User: Which surface of the target, a bacterial nucleotidyltransferase domain-containing protein, does this nanobody cover?

Target: MVEPNPKYLDEVRSILFNSLPKHSVRIYLFGSWARGKAQRISDIDVGIWPLQALPPAQLSRLREQFEESHIPYPVEIVDLSTVSPEFRERVLKEGILWNDFENASPSPKKL

Starting nanobody: EVQLVESGGGLVQAGGSLRLSCAASGFTVSGKISYWYRQAPGKEREWVAAILRRGRAFYADSVKGRFTISRDNSKNTVYLQMNSLKPEDTAVYYCNVQDFSLSTGPRHYWGQGTQVTVSS

The two are predicted to dock like this:
């Protein structure tokens, strides 16, 4: 079992930024990794909130990329546009925004 | 064809426990996000808990530490174990399972609800 190491977050982030239209999605880290409480068995929880609908099956392809990677933790990908509003608000409040996009309104970073 | 049926509700004294079940038919709960919601009379429906595709669980602050969401894939059922019940937990409890179809995109399936009444 690999010990938690922030370099794996950098690898996750890199895959996401190469795979998603990052100017039109918000990407959040949430869960135990965002709180600095990750343990050897912790999933890396990632929320994606697209400004516009993603192409069909894009999440499936992204999950396959993580399965094929050398990241030693399961990566949970959640489409925040489809989840309950209350759960989404929890992710937004507790999570860490990994990117910004120019046309997000309202943007937590720019307000 | 697709159904979610909640069961396990009832009348219970404050401090007691109940276990709610949400049995799915017509689709599988494995690998899907599931939720419990509740709605008290005269109030808006409120999110209670979520269980993610791989089984990670998240809770509303009002129930954290008292309620546990779980999933048994072999029984195609999502559960809510409710401990240390309080009168303010009185509500109709609804199960919701989120699915995805390439033709229609994300779908949410709802049950009809099960009543939980907690007497003081």
């Amino acid at each position: 079992m690999v010990e938690p190491n922030p370099k794996y977050l950098d690898e996750v982030r890199s895959i996401l930024f190469n795979s998603l239209p990052k100017h039109s999605v918000r990407i959040y880290l949430f869960g135990s990794w965002a709180r600095g409480k990750a343990q050897r068995i912790s999933d890396i929880d990632v929320g994606i909130w697209p400004l516009q609908a993603l192409p069909p099956a894009q999440l499936s392809r992204l999950r396959e990329q993580f399965e094929e990677s050398h990241i030693p933790y399961p990566v949970e990908i959640v489409d925040l546009s489809t989840v309950s509003p209350e759960f989404r608000e929890r992710v937004l409040k507790e999570g860490i925004l990994w990117n910004d996009f120019e046309n997000a309104s309202p943007s937590p970073k720019k307000l | 064809e697709v159904q979610l049926v909640e069961s396990g509700g009832g009348l219970v004294q404050a401090g007691g426990s109940l276990r709610l079940s949400c049995a799915a038919s017509g689709f599988t709960v494995s690998g899907k996000i599931s939720y419990w919601y509740r709605q008290a009379p005269g109030k808006e429906r409120e999110w209670v808990a979520a269980i993610l595709r791989r089984g990670r669980a998240f809770y509303a602050d009002s129930v954290k530490g008292r309620f546990t969401i779980s999933r048994d894939n072999s029984k195609n059922t999502v559960y809510l174990q409710m401990n240390s019940l309080k009168p303010e937990d009185t509500a109709v409890y609804y199960c919701n399972v989120q699915d995805f179809s390439l033709s229609t995109g994300p779908r949410h399936y709802w049950g009809q609800g099960t009543q939980v009444t907690v007497s003081s």

Reply: It covers a hydrophobic patch around the target's F30 and F87, acidic D43, D45 and E76, and the stretch from T82 to R90. Numbering is sequential along each chain, without an antibody scheme. All structures and binding outcomes here are computed, not measured.

User: The first trial changes the binder's CDR3: Q to E at position 98 and D to E at 99. Q98 hydrogen-bonds to the target's T82, while D99 has no steady partner. Would the binder hold on more firmly?

Reply: No, less firmly, the prediction says, and no reliable pose emerges. A charge may suit T82 less than a neutral amide, though neither change is tested alone.

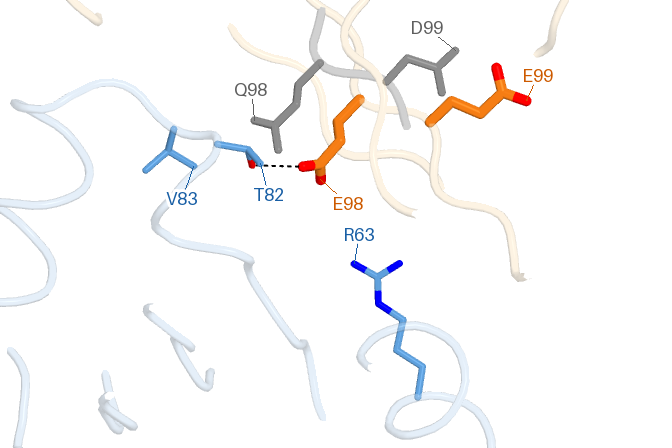
Q to E at 98 and D to E at 99 near the target's R63, T82 and V83, with old side chains gray, new ones orange and target residues blue. Each close-up shows one of several predicted models, with close polar atoms joined by dashes; the text counts only contacts that most of the models share.

User: How do Y to F at position 59 and L to E at 102 alter recognition? In CDR2, Y59's backbone bonds to the target's R90; in CDR3, L102 rests on the target's P56 and A57.

Reply: Predicted recognition improves, and this becomes the working design. F59 keeps the backbone bond, E102 has no steady partner, and the binder's F100 now meets P56. The contacts don't reveal which change helps.

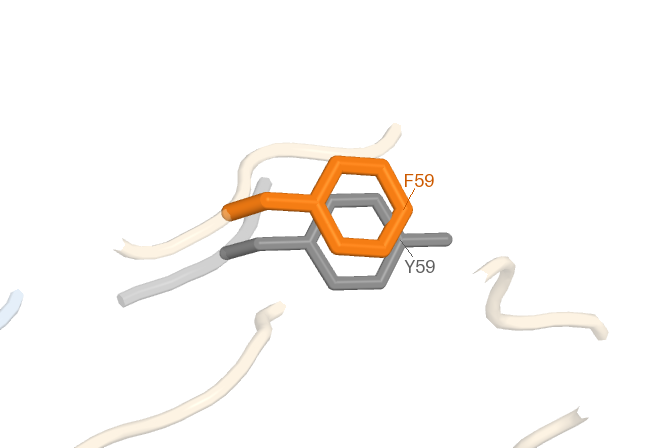
Y to F at 59, with no target residue close enough to draw.

User: Take Y to D at position 35, L to Y at 52 and F to W at 58. CDR1's Y35 touches the target's S84 and F87, while CDR2's L52 and F58 both meet its F30 and F87. How would engagement change?

Reply: It weakens greatly in the model, with no dependable pose. Larger rings may crowd the patch, or aspartate may poorly replace Y35's ring.

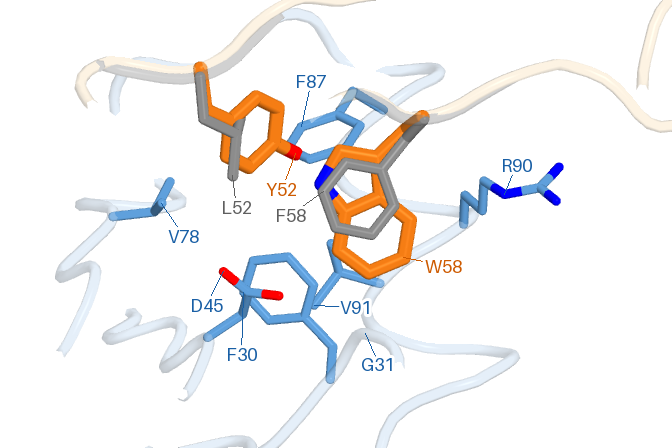
L to Y at 52 and F to W at 58, laid onto the earlier pose, near the target's F30 and F87.

User: CDR2's R54 forms a salt bridge with the target's D43 and lies against P74 and E76. Would R to T at position 54 be preferred?

Reply: No, the working design is predicted to bind far better. The variant finds no convincing placement, probably because threonine lacks the reach and charge to pair with D43.

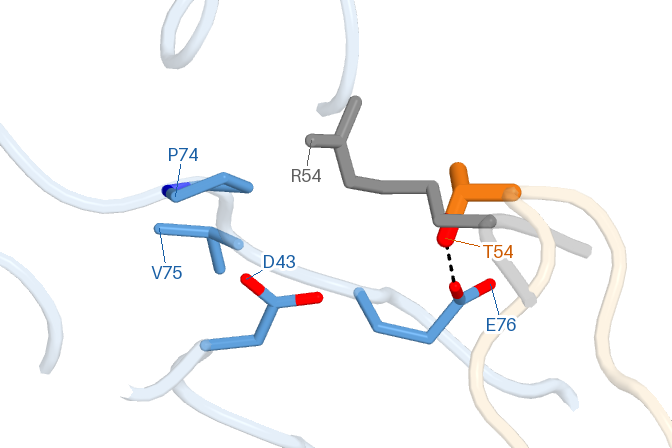
R to T at 54 near the target's D43, P74 and E76.

User: F59 meets the target's R90 through its backbone. What affinity change is expected for F to L at position 59?

Reply: A predicted decrease. The backbone bond survives, so the contacts don't explain it.

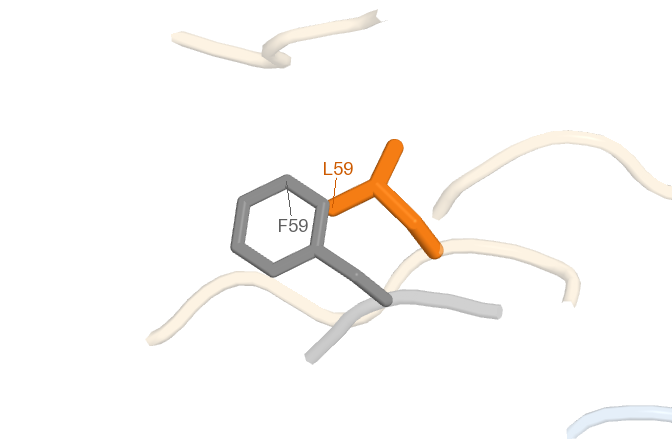
F to L at 59, with no target residue within drawing range.

User: Do F to I at position 59 and F to L at 100 give the target a stronger partner? The old residues contact its R90 and P56, respectively.

Reply: No, a much weaker one by prediction, without a trustworthy pose. Both changes remove rings, which may support the binder's loops.

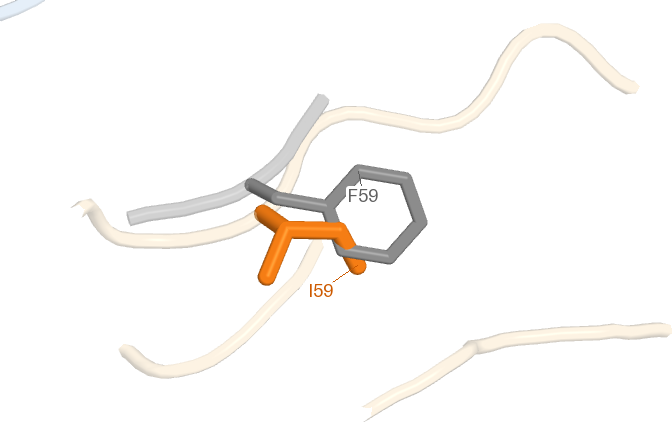
F to I at 59, with no target residue nearby to show.

User: Consider F to I at position 58, F to Y at 59 and Q to D at 98. The old residues touch the target's F30 patch, R90 and T82, respectively. Would the hold be firmer?

Reply: No, the computed hold is far looser and the pose uncertain. The starting design tolerates Y59, so the lost ring at 58 or the charge at 98 seems likelier to blame.

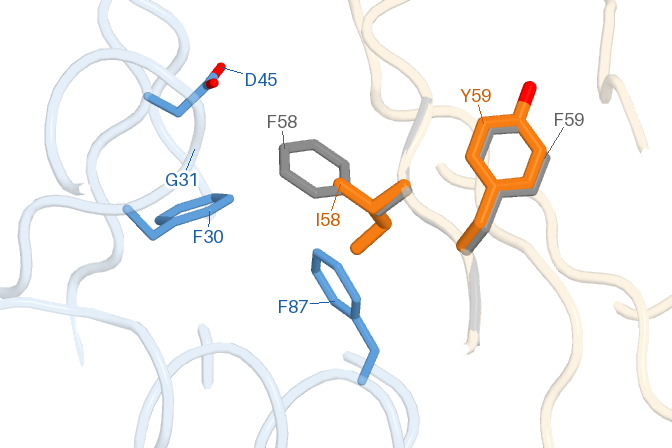
F to I at 58 and F to Y at 59, laid onto the earlier pose, near the target's F30, G31 and F87.

User: CDR2's R56 lies against the target's D43 and forms a salt bridge with D45. How does R to S at position 56 alter recognition?

Reply: Modelled recognition improves, and the working design takes S56. Serine hydrogen-bonds to D45, while the binder's F100 leaves the target's P56. A short polar group may satisfy D45 without the cost of immobilising a long, flexible arginine.

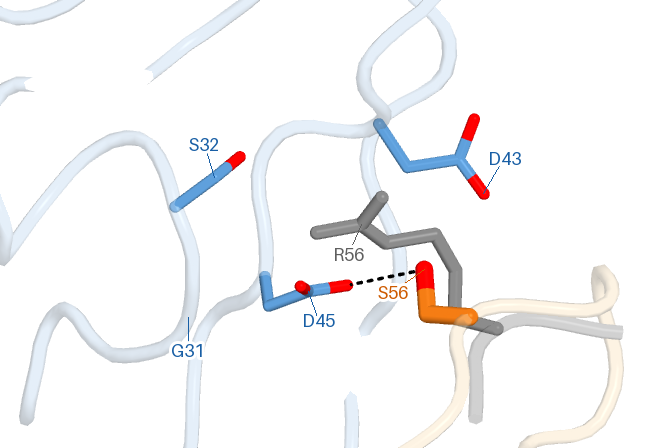
R to S at 56 beside the target's D43 and D45.

User: CDR1's I33 only grazes the target's V78 and V83. How would I to Y at position 33 change engagement?

Reply: Predicted engagement weakens sharply, and no clear pose remains. Light contact need not mean there is room for a ring.

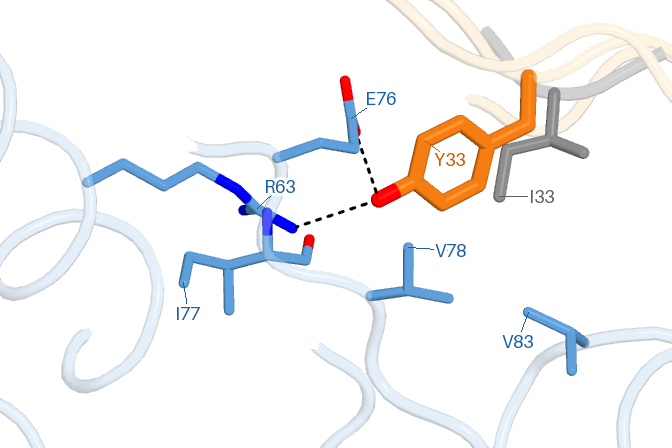
I to Y at 33 near the target's V78 and V83.

User: Would R to L at position 54 with S to R at 56 be preferred? R54 now pairs with the target's D43 and E67, and S56 bonds to D45.

Reply: No, the working design is expected to bind far better. L54 keeps the contacts with the target's P74 and E76 but loses both salt bridges. R56 bonds to the target's S32, D43 and D45, yet apparently cannot compensate.

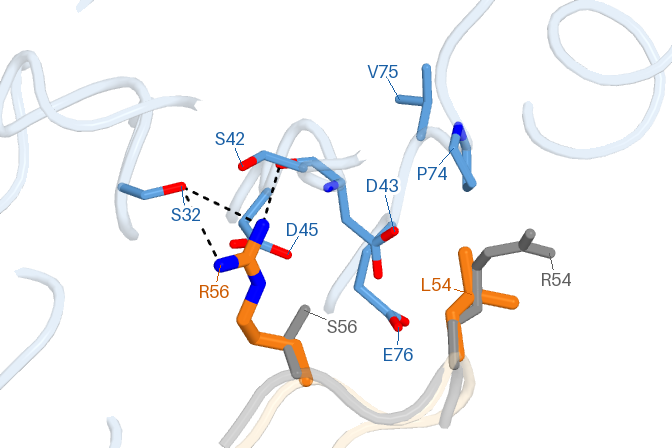
R to L at 54 and S to R at 56 near the target's S32, D43, D45 and E76.

User: What is expected of Y to L at position 35 with P to F at 106? Y35 bonds to the backbone of the target's S84, and CDR3's P106 rests on its T82.

Reply: A large drop in predicted affinity, with no settled pose. Leucine cannot supply tyrosine's hydrogen bond, and losing proline may also loosen CDR3.

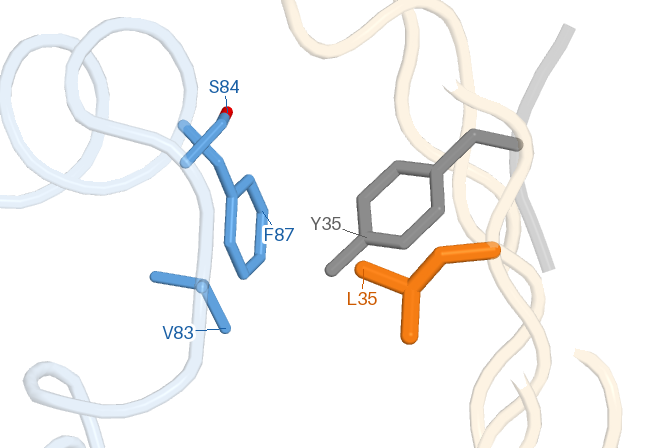
Y to L at 35 beside the target's V83, S84 and F87.

User: CDR2's A50 sits against the target's F87. Does A to P at position 50 make a stronger partner?

Reply: No, a far weaker one in the model. P50 still touches F87, so contacts don't explain the loss; proline may distort the binder's strand.

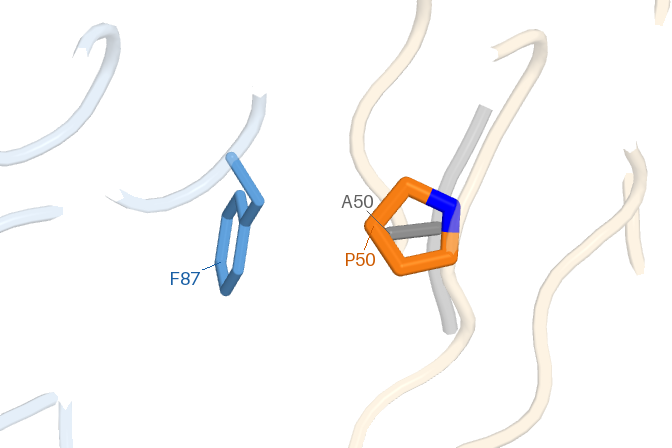
A to P at 50 beside the target's F87.

User: Would F to Y at position 58 with P to R at 106 hold more firmly? F58 covers the target's F30, G31 and F87, and P106 touches its T82.

Reply: No, much less firmly, as predicted. Y58 adds a bond to the target's D45, R106 pairs with its D79, and the binder's E102 reaches its S60. However, the binder's Y37 and H108 lose their bonds to the target's S84 and T82, suggesting that edge shifts.

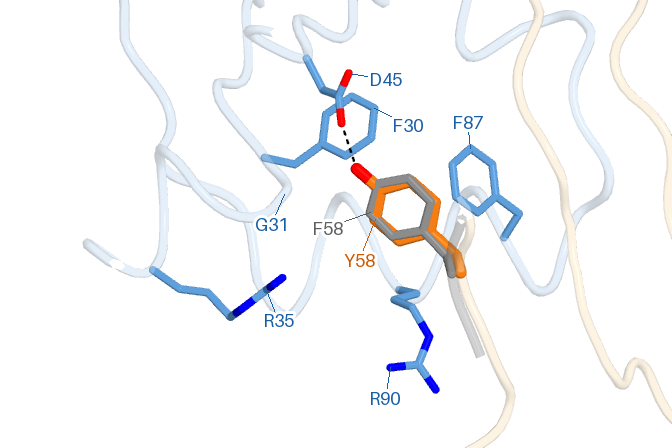
F to Y at 58 near the target's F30, D45 and F87.

User: How do Y to N at position 35 and L to P at 52 alter recognition? Y35 bonds to the target's S84, and L52 nestles against F30, E76 and F87.

Reply: Predicted recognition worsens greatly, leaving the placement unresolved. Asparagine may fall short of S84, and proline may bend CDR2.

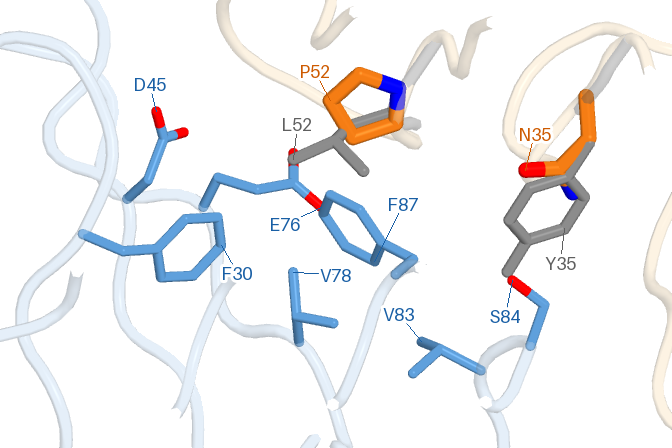
L to P at 52 and Y to N at 35, laid onto the earlier pose, near the target's F30, S84 and F87.

User: How would L to F at position 52 alone, at that same contact, change engagement?

Reply: Computed engagement weakens greatly, with no credible pose. With tyrosine and proline also appearing in losing variants, leucine's shape seems to matter beyond its hydrophobicity.

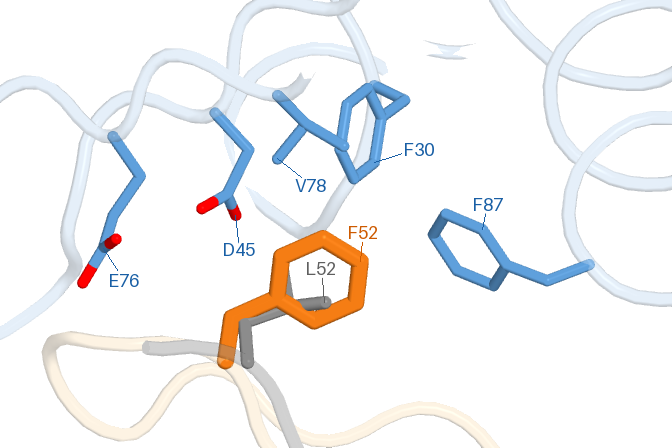
L to F at 52 near the target's F30, E76 and F87.

User: Would F to P at position 58, replacing the ring against the target's F30, G31 and F87, be preferred?

Reply: No, the working design binds far better in the model, and the variant has no reliable pose. Proline probably leaves the patch uncovered and strains the backbone.

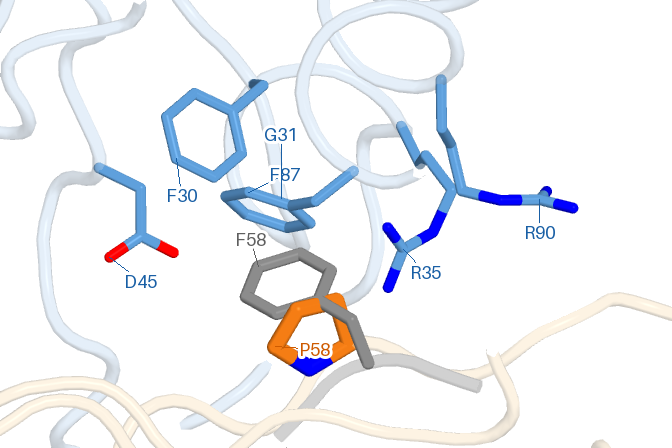
F to P at 58 near the target's F30, G31 and F87.

User: What is expected of F to Y at position 58, D to T at 99 and F to Y at 100? F58 covers that patch, while D99 and F100 lack steady partners.

Reply: A predicted increase in affinity, so all three join the working design. Y58 keeps the packing and bonds to the target's D45, Y100 rests on its P56, and the binder's H108 meets its S84. T99 has no steady contact. No change earns sole credit, but the result points to R106 as the likelier problem in the earlier Y58 variant.

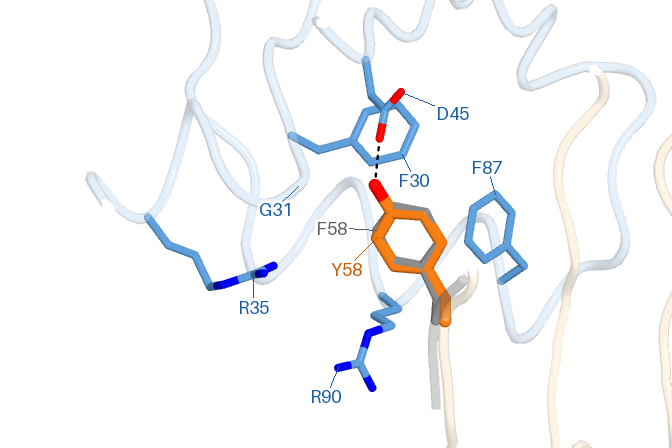
F to Y at 58 among the target's F30, G31, D45 and F87.

User: Which design comes out best, and what does this target want?

Reply: The design carrying S56, Y58, F59, T99, Y100 and E102 is predicted to bind far better than the start, with moderate confidence in its interface: EVQLVESGGGLVQAGGSLRLSCAASGFTVSGKISYWYRQAPGKEREWVAAILRRGSAYFADSVKGRFTISRDNSKNTVYLQMNSLKPEDTAVYYCNVQTYSESTGPRHYWGQGTQVTVSS

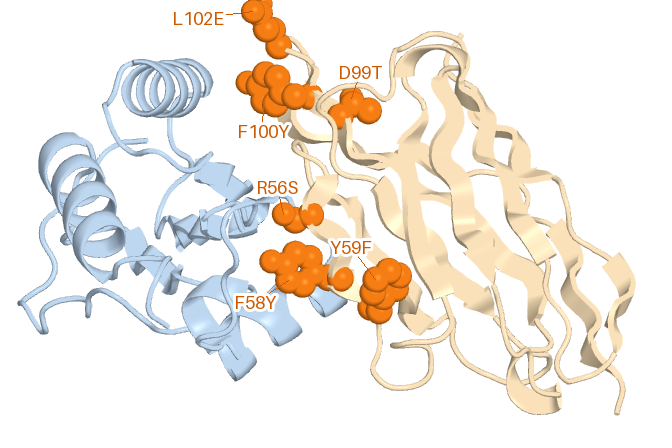
The final complex, with the target pale blue, the binder pale orange and side chains differing from the start as orange spheres.

The predictions favor covering the target's F30 and F87 with the binder's small A50, branched L52 and an aromatic ring at 58. The target's acidic edge suits arginine at 54 for D43, and serine at 56 for D45, which Y58's hydroxyl also reaches.

Along the target's T82 to S84, they favor keeping the binder's Y35, neutral Q98 and P106, although the evidence comes from combined changes. The binder's framework Y37, W47 and D61 hold the target's S84 to R90 stretch, and phenylalanine is preferred to leucine at binder position 59.

They disfavor rings at binder positions 33 and 52, proline at 50 and 58, and losing the charge at 54. Extra bonds seem of little use when they come at the expense of established ones.